The starting design is an 80-residue minibinder that lays its β-strands against a helical face of its target, a GlcG/HbpS family heme-binding protein from Neisseria.

Target sequence: MEKIKHSAHINLTTAHKLIQFGMEYAGHKHLHLAIAIVDAGGHLLAFARMDEAALIAIDTAINKAKTAVYLKAPSAQLANFSSQTALSVSATNKFTALQGGVPLLHQGRMVGAVGVSGADGESDNRTAEMIAAAFAG

Starting binder: DDDDDEVVELDDDFRALVFDDDDGDDSDALVYDPEDGNLVLTNARLDGDDEVTFRQVGEDPVPEDVLERAVDALRAYRRQ

Co-folded model of the target and the binder:
């Protein structure tokens, strides 16, 4: 009888490649972003902030990535809870209903997440989606 | 508009994110390894004259044979 759960996590080398991909995408779109990658446990693995990105984007990108792991779904789905529940969860300082957090899937399994912040919500989210698509192969 | 960007499978080794622009026939592209998103070419330009111009990404140089294959894959896509 097995009593343990196995998990897989994105590695640091790949996380750095994905951040570089995201920064090049952002450059073509004239965006100034922070990009965070967390492992499947929601712990920060890699982070970059482009020189012109606002400082508020730092924690926001990290929280978007963590929320995507916690939900096993895009961070924007946190808004699907009732207003009272969403406010209570957001007040813990670790979650956000903002778009821009997306799970990283390998062969259908979540191995981490990316969080992007620094522009409007749609641009943040599209960048996160492009990064996740580049990872998913 | 962001919806005009397209991901194109060049071959088994390379994928491209092609950016649409308003300047006529030319397009910029990012060329990357579909296994992990590793960038091979950045600012790759697909022009109307069948020329590919490009920059390598950053700090880990891509081997010359990989660059040549990526450029060839992009040219083949352009000729379609």
């Amino acid at each position: 009888m097995e009593k343990i759960k196995h998990s897989a996590h994105i590695n640091l080398t790949t996380a750095h490649k994905l951040i570089q991909f995201g920064m090049e995408y952002a450059g073509h779109k004239h965006l100034h972003l922070a990009i965070a990658i967390v492992d499947a446990g929601g712990h920060l693995l890699a982070f970059a902030r482009m020189d012109e990105a606002a400082l508020i984007a730092i924690d926001t990108a990290i929280n978007k990535a963590k929320t995507a792991v916690y939900l096993k779904a895009p961070s924007a789905q946190l808004a699907n809870f009732s207003s009272q529940t969403a406010l209570s969860v957001s007040a813990t300082n670790k979650f956000t209903a903002l778009q821009g957090g997306v799970p990283l899937l390998h062969q259908g399994r979540m191995v981490g997440a990316v969080g992007v912040s620094g522009a409007d919500g749609e641009s943040d989210n599209r960048t996160a989606e492009m990064i996740a698509a580049a990872f998913a192969g | 508009d962001d919806d005009d960007d397209e991901v194109v499978e060049l071959d088994d080794d390379f994928r491209a994110l092609v950016f649409d622009d308003d300047d006529g026939d030319d397009s910029d592209a990012l060329v990357y390894d579909p296994e992990d998103g590793n960038l091979v070419l950045t600012n790759a330009r697909l022009d109307g004259d069948d020329e590919v111009t490009f920059r390598q990404v950053g700090e880990d140089p891509v081997p010359e044979d990989v660059l040549e294959r990526a450029v060839d894959a992009l040219r083949a896509y352009r000729r379609q």

Binder L17, L30, Y32 and L39 gather around target F21, while binder F19 rests against target Y25, H28 and K29. Binder D28 also touches target H28, binder V57 meets target Q20, and binder D2 and D5 form salt bridges with target K29.

All structures and binding effects here are computed, not measured. Each step changes the template, meaning the best binder so far.

## Step 1: V7I

Binder V7, on the first strand, only grazes target M130. Is the V7I variant predicted to hold onto the target as well as before?

Yes, and even better. I7 packs against target M130, A133 and A134, so its extra carbon probably extends its reach across this nonpolar patch. V7I enters the template.

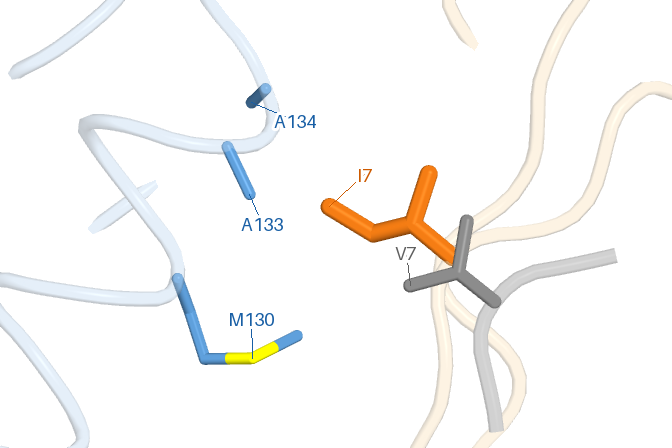
V7I near target M130, A133 and A134, with the old side chain gray, the new one orange and target residues blue. Each close-up shows one of several predicted models, with close polar atoms joined by dashes; only those that persist from model to model count as bonds in the text.

## Step 2: D21N

Binder D21, in a loop, hydrogen-bonds to target H28. Does D21N compromise predicted recognition of the target?

Yes, recognition suffers. N21 makes no lasting contact, suggesting that a neutral amide partners this histidine less well than a carboxylate. D21 stays.

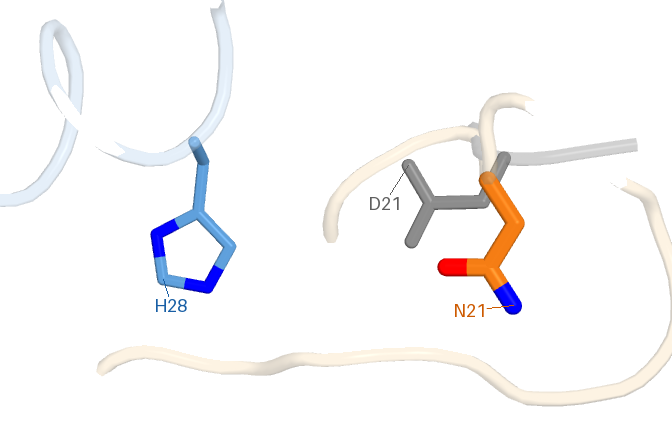
D21N near target H28.

## Step 3: R15H+L17I+G37P

On the second strand, binder R15 hydrogen-bonds to the backbone of target A136, and binder L17 packs against target F21, Y25 and M130. Binder G37 brushes target K17. What is the computed verdict on R15H+L17I+G37P?

Strongly unfavorable, and the variant is dropped. It cannot be placed reliably. Histidine may lack arginine's reach, or proline may distort the fourth strand, but neither is tested alone.

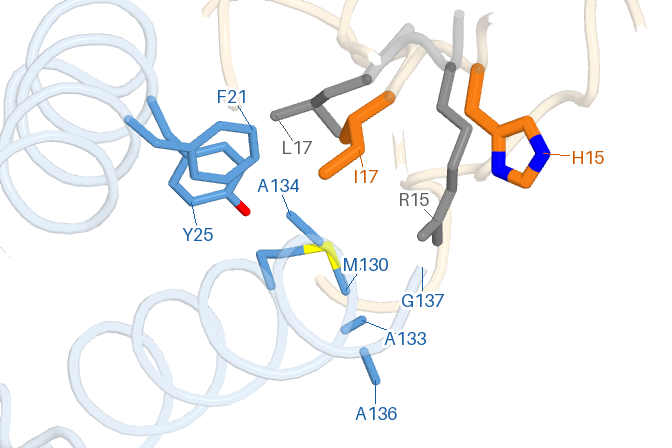
L17I and R15H near target F21, Y25, M130, A133, A134, A136 and G137.

## Step 4: G37I

Binder G37 has no side chain and only skims target K17. What does G37I do to the modelled strength of the complex?

It weakens it greatly, leaving no dependable arrangement of the two proteins. So faint an original contact does not explain the loss. The template is unchanged.

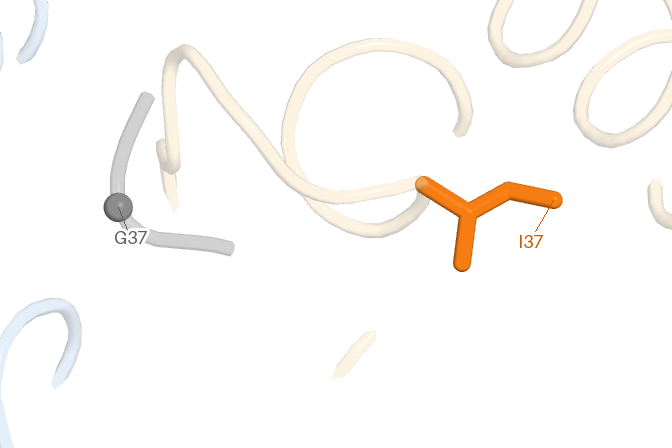
G37I, with the variant overlaid on the earlier design's pose.

## Step 5: F19L+Y32E+L39N

Binder F19 lies against target Y25, H28 and K29, and binder Y32 against target F21 and A134. Binder L39 has no persistent contact in this template. Does F19L+Y32E+L39N improve predicted binding, or is it a liability?

It is a serious liability and is discarded. No clear binding mode emerges, plausibly because two aromatic rings go at once and a charge arrives beside nonpolar target residues.

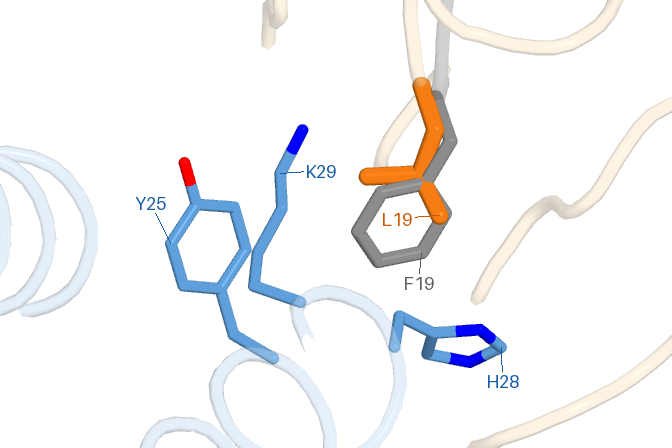
F19L near target Y25, H28 and K29.

## Step 6: R15S+L41F+G58F

Binder R15 bonds to the backbone of target A136, while binder L41 and G58 make no regular contact. With R15S+L41F+G58F, would you expect a stronger or weaker binder?

Much weaker, by prediction, and its position on the target is uncertain. Serine may be too short for the backbone bond, or the new rings may crowd the binder's fold. The template stands.

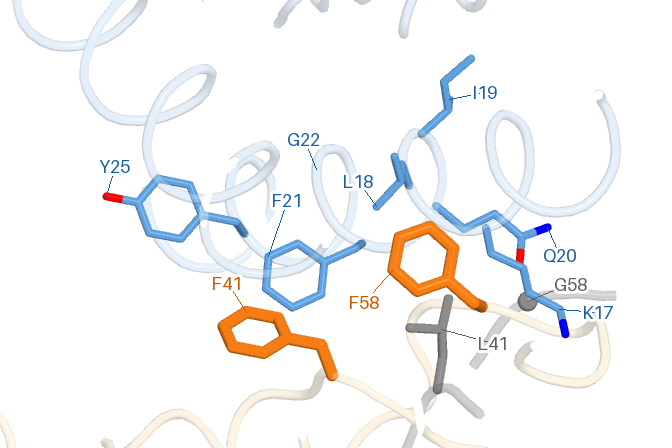
L41F and G58F overlaid on the earlier pose, near target K17, L18, I19, Q20, F21, G22 and Y25.

## Step 7: D3E+D5Y+L41M

Binder D3 grazes target R126. Binder D5 pairs with target K29 and has a backbone hydrogen bond to target R126, while binder L41 has no stable partner. Does the modelled D3E+D5Y+L41M variant hold on as well as before?

No, far less well, so it is set aside. No trustworthy complex forms in the prediction. Tyrosine cannot make the salt bridge, which is one possible cause.

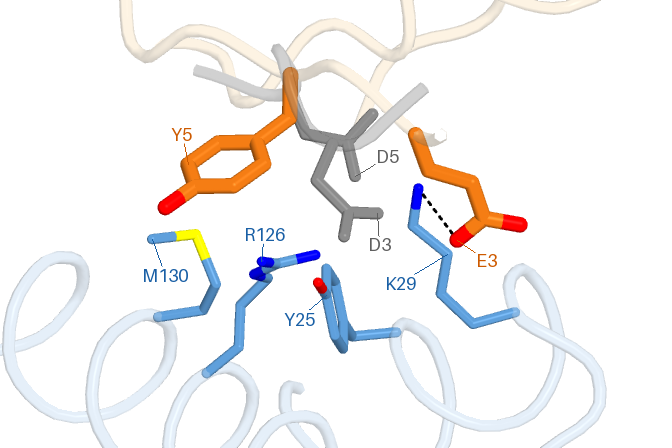
D5Y and D3E near target Y25, K29, R126 and M130.

## Step 8: D5H+L30Y

Binder D5 pairs with target K29 and bonds through backbone to target R126. Binder L30, on the third strand, packs against target F21 and E24. Does D5H+L30Y compromise computed recognition?

Yes, severely, and neither change is kept. The binder's placement is unresolved. Histidine gives up the negative charge, and tyrosine may overfill leucine's space; either could be responsible.

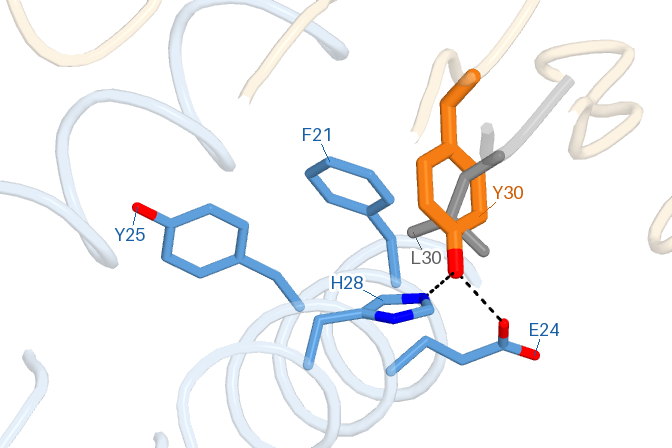
L30Y near target F21, E24, Y25 and H28.

## Step 9: F19N+N38Y+L39Q

Binder F19 covers target Y25, H28 and K29. Binder N38 packs against and hydrogen-bonds to target K17, while binder L39 has no consistent contact. What is the predicted verdict on F19N+N38Y+L39Q?

Very unfavorable, with no convincing fit. A small amide probably cannot replace the broad ring at 19, though the bond to target K17 is also at risk. The template stays.

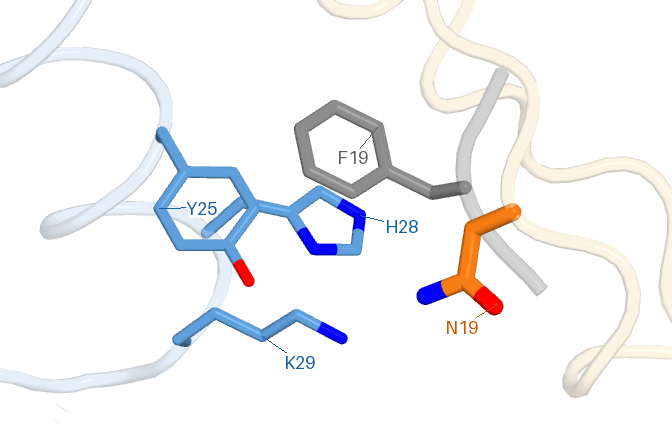
F19N overlaid on the earlier pose, near target Y25, H28 and K29.

## Step 10: D28I+Y77F

Binder D28, on the third strand, touches and hydrogen-bonds to target H28. Binder Y77, in the helix, has no lasting contact. What does D28I+Y77F do to the complex's computed strength?

It strengthens it, and both changes join the template. I28 still packs against target H28, and F77 remains off the interface. Binder D5 gains a hydrogen bond to target Y25, and binder D20 and D22 gain backbone bonds to target K29 and H28, respectively. Binder I7 loses target A134, and binder R15 loses target A136.

Isoleucine suits β-strands and may settle this region against the histidine, but its share cannot be separated from that of Y77F.

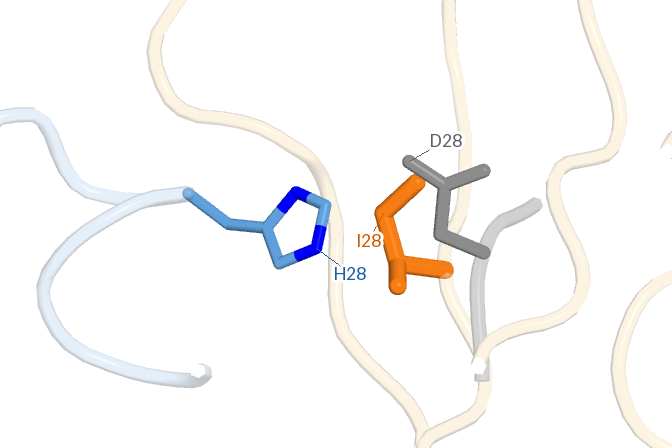
D28I near target H28.

## Step 11: D5A+L41M+R55I

Binder D5 bonds to target Y25 and K29, binder R55 forms a salt bridge with target E24, and binder L41 has no regular partner. Is D5A+L41M+R55I predicted to be an improvement or a liability?

A major liability, so it is rejected. The model finds no reliable placement, perhaps because two salt bridges disappear together.

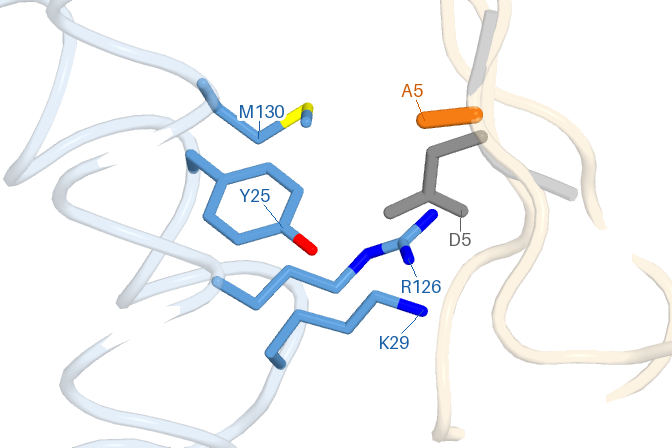
D5A near target Y25, K29, R126 and M130.

## Step 12: L17R+D22A+R55L

Binder L17 packs against target F21, Y25 and M130. Binder D22 touches target K29 and H30 and bonds backbone to backbone with target H28. Binder R55 pairs with target E24. Would L17R+D22A+R55L be predicted to bind more strongly or more weakly?

Far more weakly, with no well-defined complex. A bulky charge in a largely nonpolar patch may be costly, as may the lost salt bridge. Nothing carries forward.

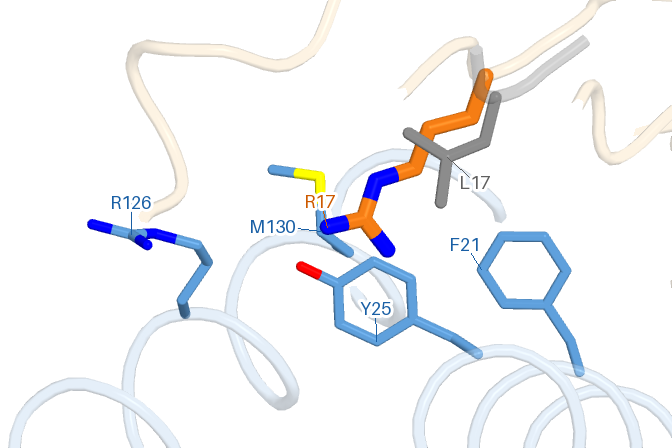
L17R overlaid on the earlier pose, near target F21, Y25, R126 and M130.

## Step 13: I7K+R45Y+R55M

Binder I7 now just brushes target A133, binder R45 grazes target H28, and binder R55 pairs with target E24. Is I7K+R45Y+R55M expected to preserve the hold on the target?

No, the predicted hold is much poorer and its geometry unclear. Methionine cannot pair with glutamate, and lysine may suit the nonpolar patch badly. The template is retained.

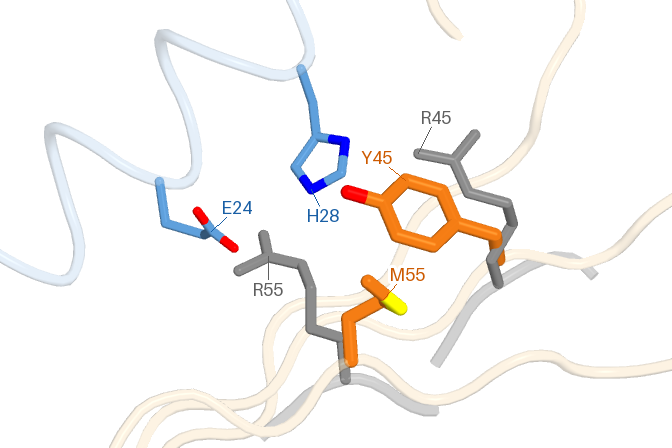
R55M and R45Y overlaid on the earlier pose, near target E24 and H28.

## Step 14: F19Q+I28T+R45Q

Binder F19 rests on target Y25, H28 and K29. Binder I28 packs against target H28, which binder R45 touches only lightly. Does F19Q+I28T+R45Q compromise modelled recognition?

Yes, badly, and it is dropped. The binder finds no convincing seat, possibly because the nonpolar cover around target H28 turns polar.

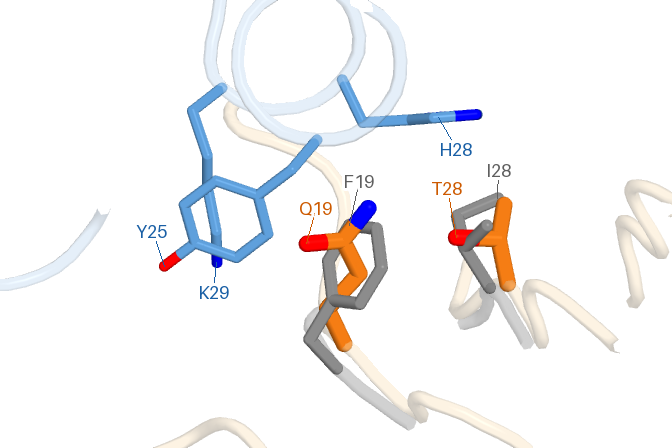
F19Q and I28T near target Y25, H28 and K29.

## Step 15: G37I+D65A+R79A

Binder G37 skims target K17, while binder D65 and R79, both in the helix, make no sustained contact. What is the computed verdict on G37I+D65A+R79A?

Favorable: stronger predicted binding, and all three enter the template. I37 gains a backbone hydrogen bond to target T14, and the alanines remain off the interface.

G37I alone fared very badly in step 4, so its effect apparently depends on context. The helix-friendly alanines or the changes from step 10 may help accommodate it.

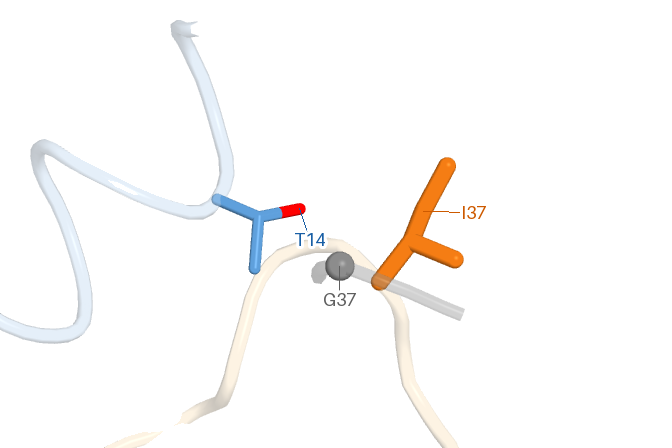
G37I near target T14.

## Step 16: T42E

Binder T42, on the fourth strand, has no stable target contact. What does T42E do to the predicted strength of the complex?

It weakens it, so T42 stays. E42 finds no partner either, but the interface shifts. Binder D36 gains a salt bridge to target K17, and binder I37 packs against target K17 and L18 while losing its bond to target T14. Binder D2 loses target K29, and binder V57 loses target Q20. The effect seems indirect, perhaps because glutamate supports a strand less well than threonine.

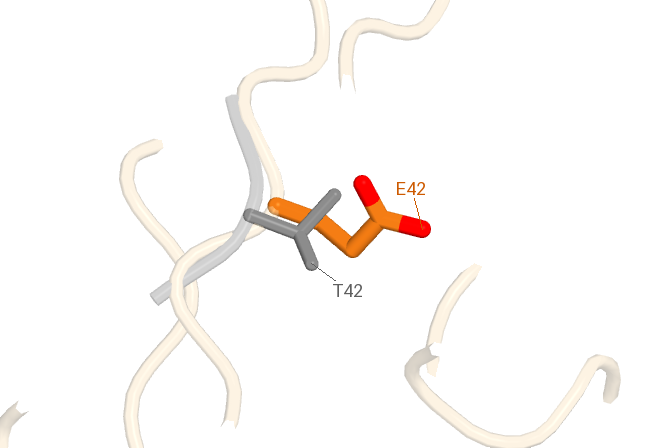
T42E, with no target residue close enough to draw.

## Step 17: L17G+D26R+D36T

Binder L17 packs against target F21, Y25 and M130, while binder loop residues D26 and D36 have no lasting contacts. Does L17G+D26R+D36T improve computed binding, or is it a liability?

It improves it and becomes the template. G17 only grazes target F21 and M130, T36 brushes target K17, and R26 has no regular partner. Binder D5 now packs against target M130, binder I7 regains target A134, and binder R15 regains target A136. Binder D5 loses its packing against target Y25 and a salt bridge to target R126, and binder P34 leaves target G137.

Removing leucine may let its neighbors settle closer, although the two loop changes could equally account for the gain.

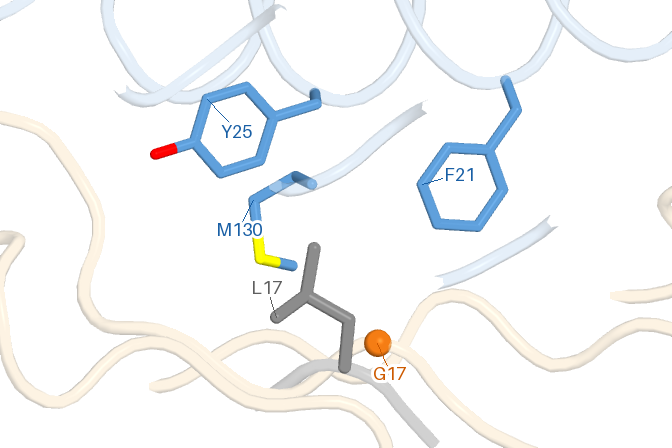
L17G near target F21, Y25 and M130.

## Step 18: D3H+D21K+I37T

Binder D3 grazes target R126, and binder D21 grazes target H28 and K29. Binder I37 now packs against target K17 and L18. With D3H+D21K+I37T, would you expect a stronger or weaker binder?

Much weaker in the prediction, so the template stands. H3 makes no lasting contact, K21 packs against target H28, and T37 keeps only target K17. Binder D2 loses its salt bridge to target K29 and its backbone bond to target R126. Removing acids near these basic residues probably hurts, as may the reduced packing at 37.

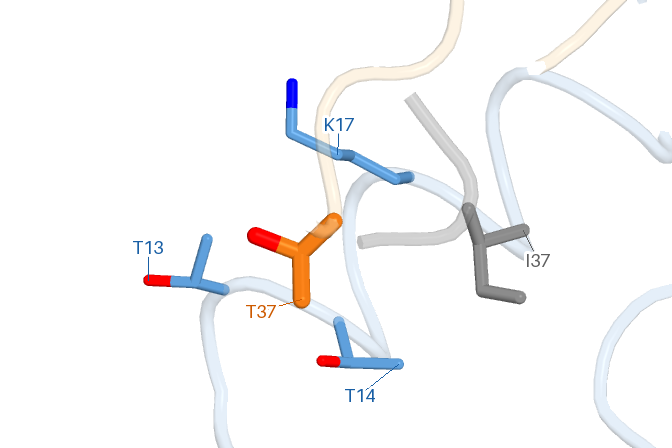
I37T near target T13, T14 and K17, with the old binder overlaid on the new pose.

## What this target wants

The best design comes from step 17 and carries V7I+L17G+D26R+D28I+D36T+G37I+D65A+Y77F+R79A. It is predicted to bind far better than the start, with a confidently modelled interface.

Final binder: DDDDDEIVELDDDFRAGVFDDDDGDRSIALVYDPETINLVLTNARLDGDDEVTFRQVGEDPVPEAVLERAVDALRAFRAQ

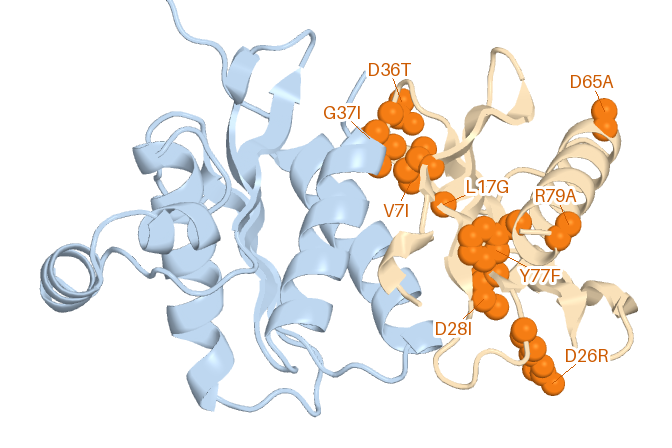
The final complex, with the target pale blue, the binder pale orange and side chains that differ from the start as orange spheres.

The predictions favor a nonpolar center: binder F19 against target Y25, H28 and K29, binder L30 against target F21, E24 and Y25, and binder Y32 against target F21 and A134. Isoleucine at binder 7, beside target A133 and A134, is the one gain traced to a single change. Isoleucines at 28, against target H28, and 37, against target K17 and L18, succeed only in combinations, as does glycine at 17.

Around this center, the predictions favor complementary charges and hydrogen bonds. Binder D2 and D5 pair with target K29, and binder R55 with target E24. Binder R15 reaches the backbone of target A136, binder N38 bonds to target K17, and binder D20, D22 and N43 bond around target H28 to H30.

The predictions argue against D21N and T42E, each unfavorable alone. They also disfavor replacing binder D5, F19 or R55, though that evidence comes entirely from steps with several changes.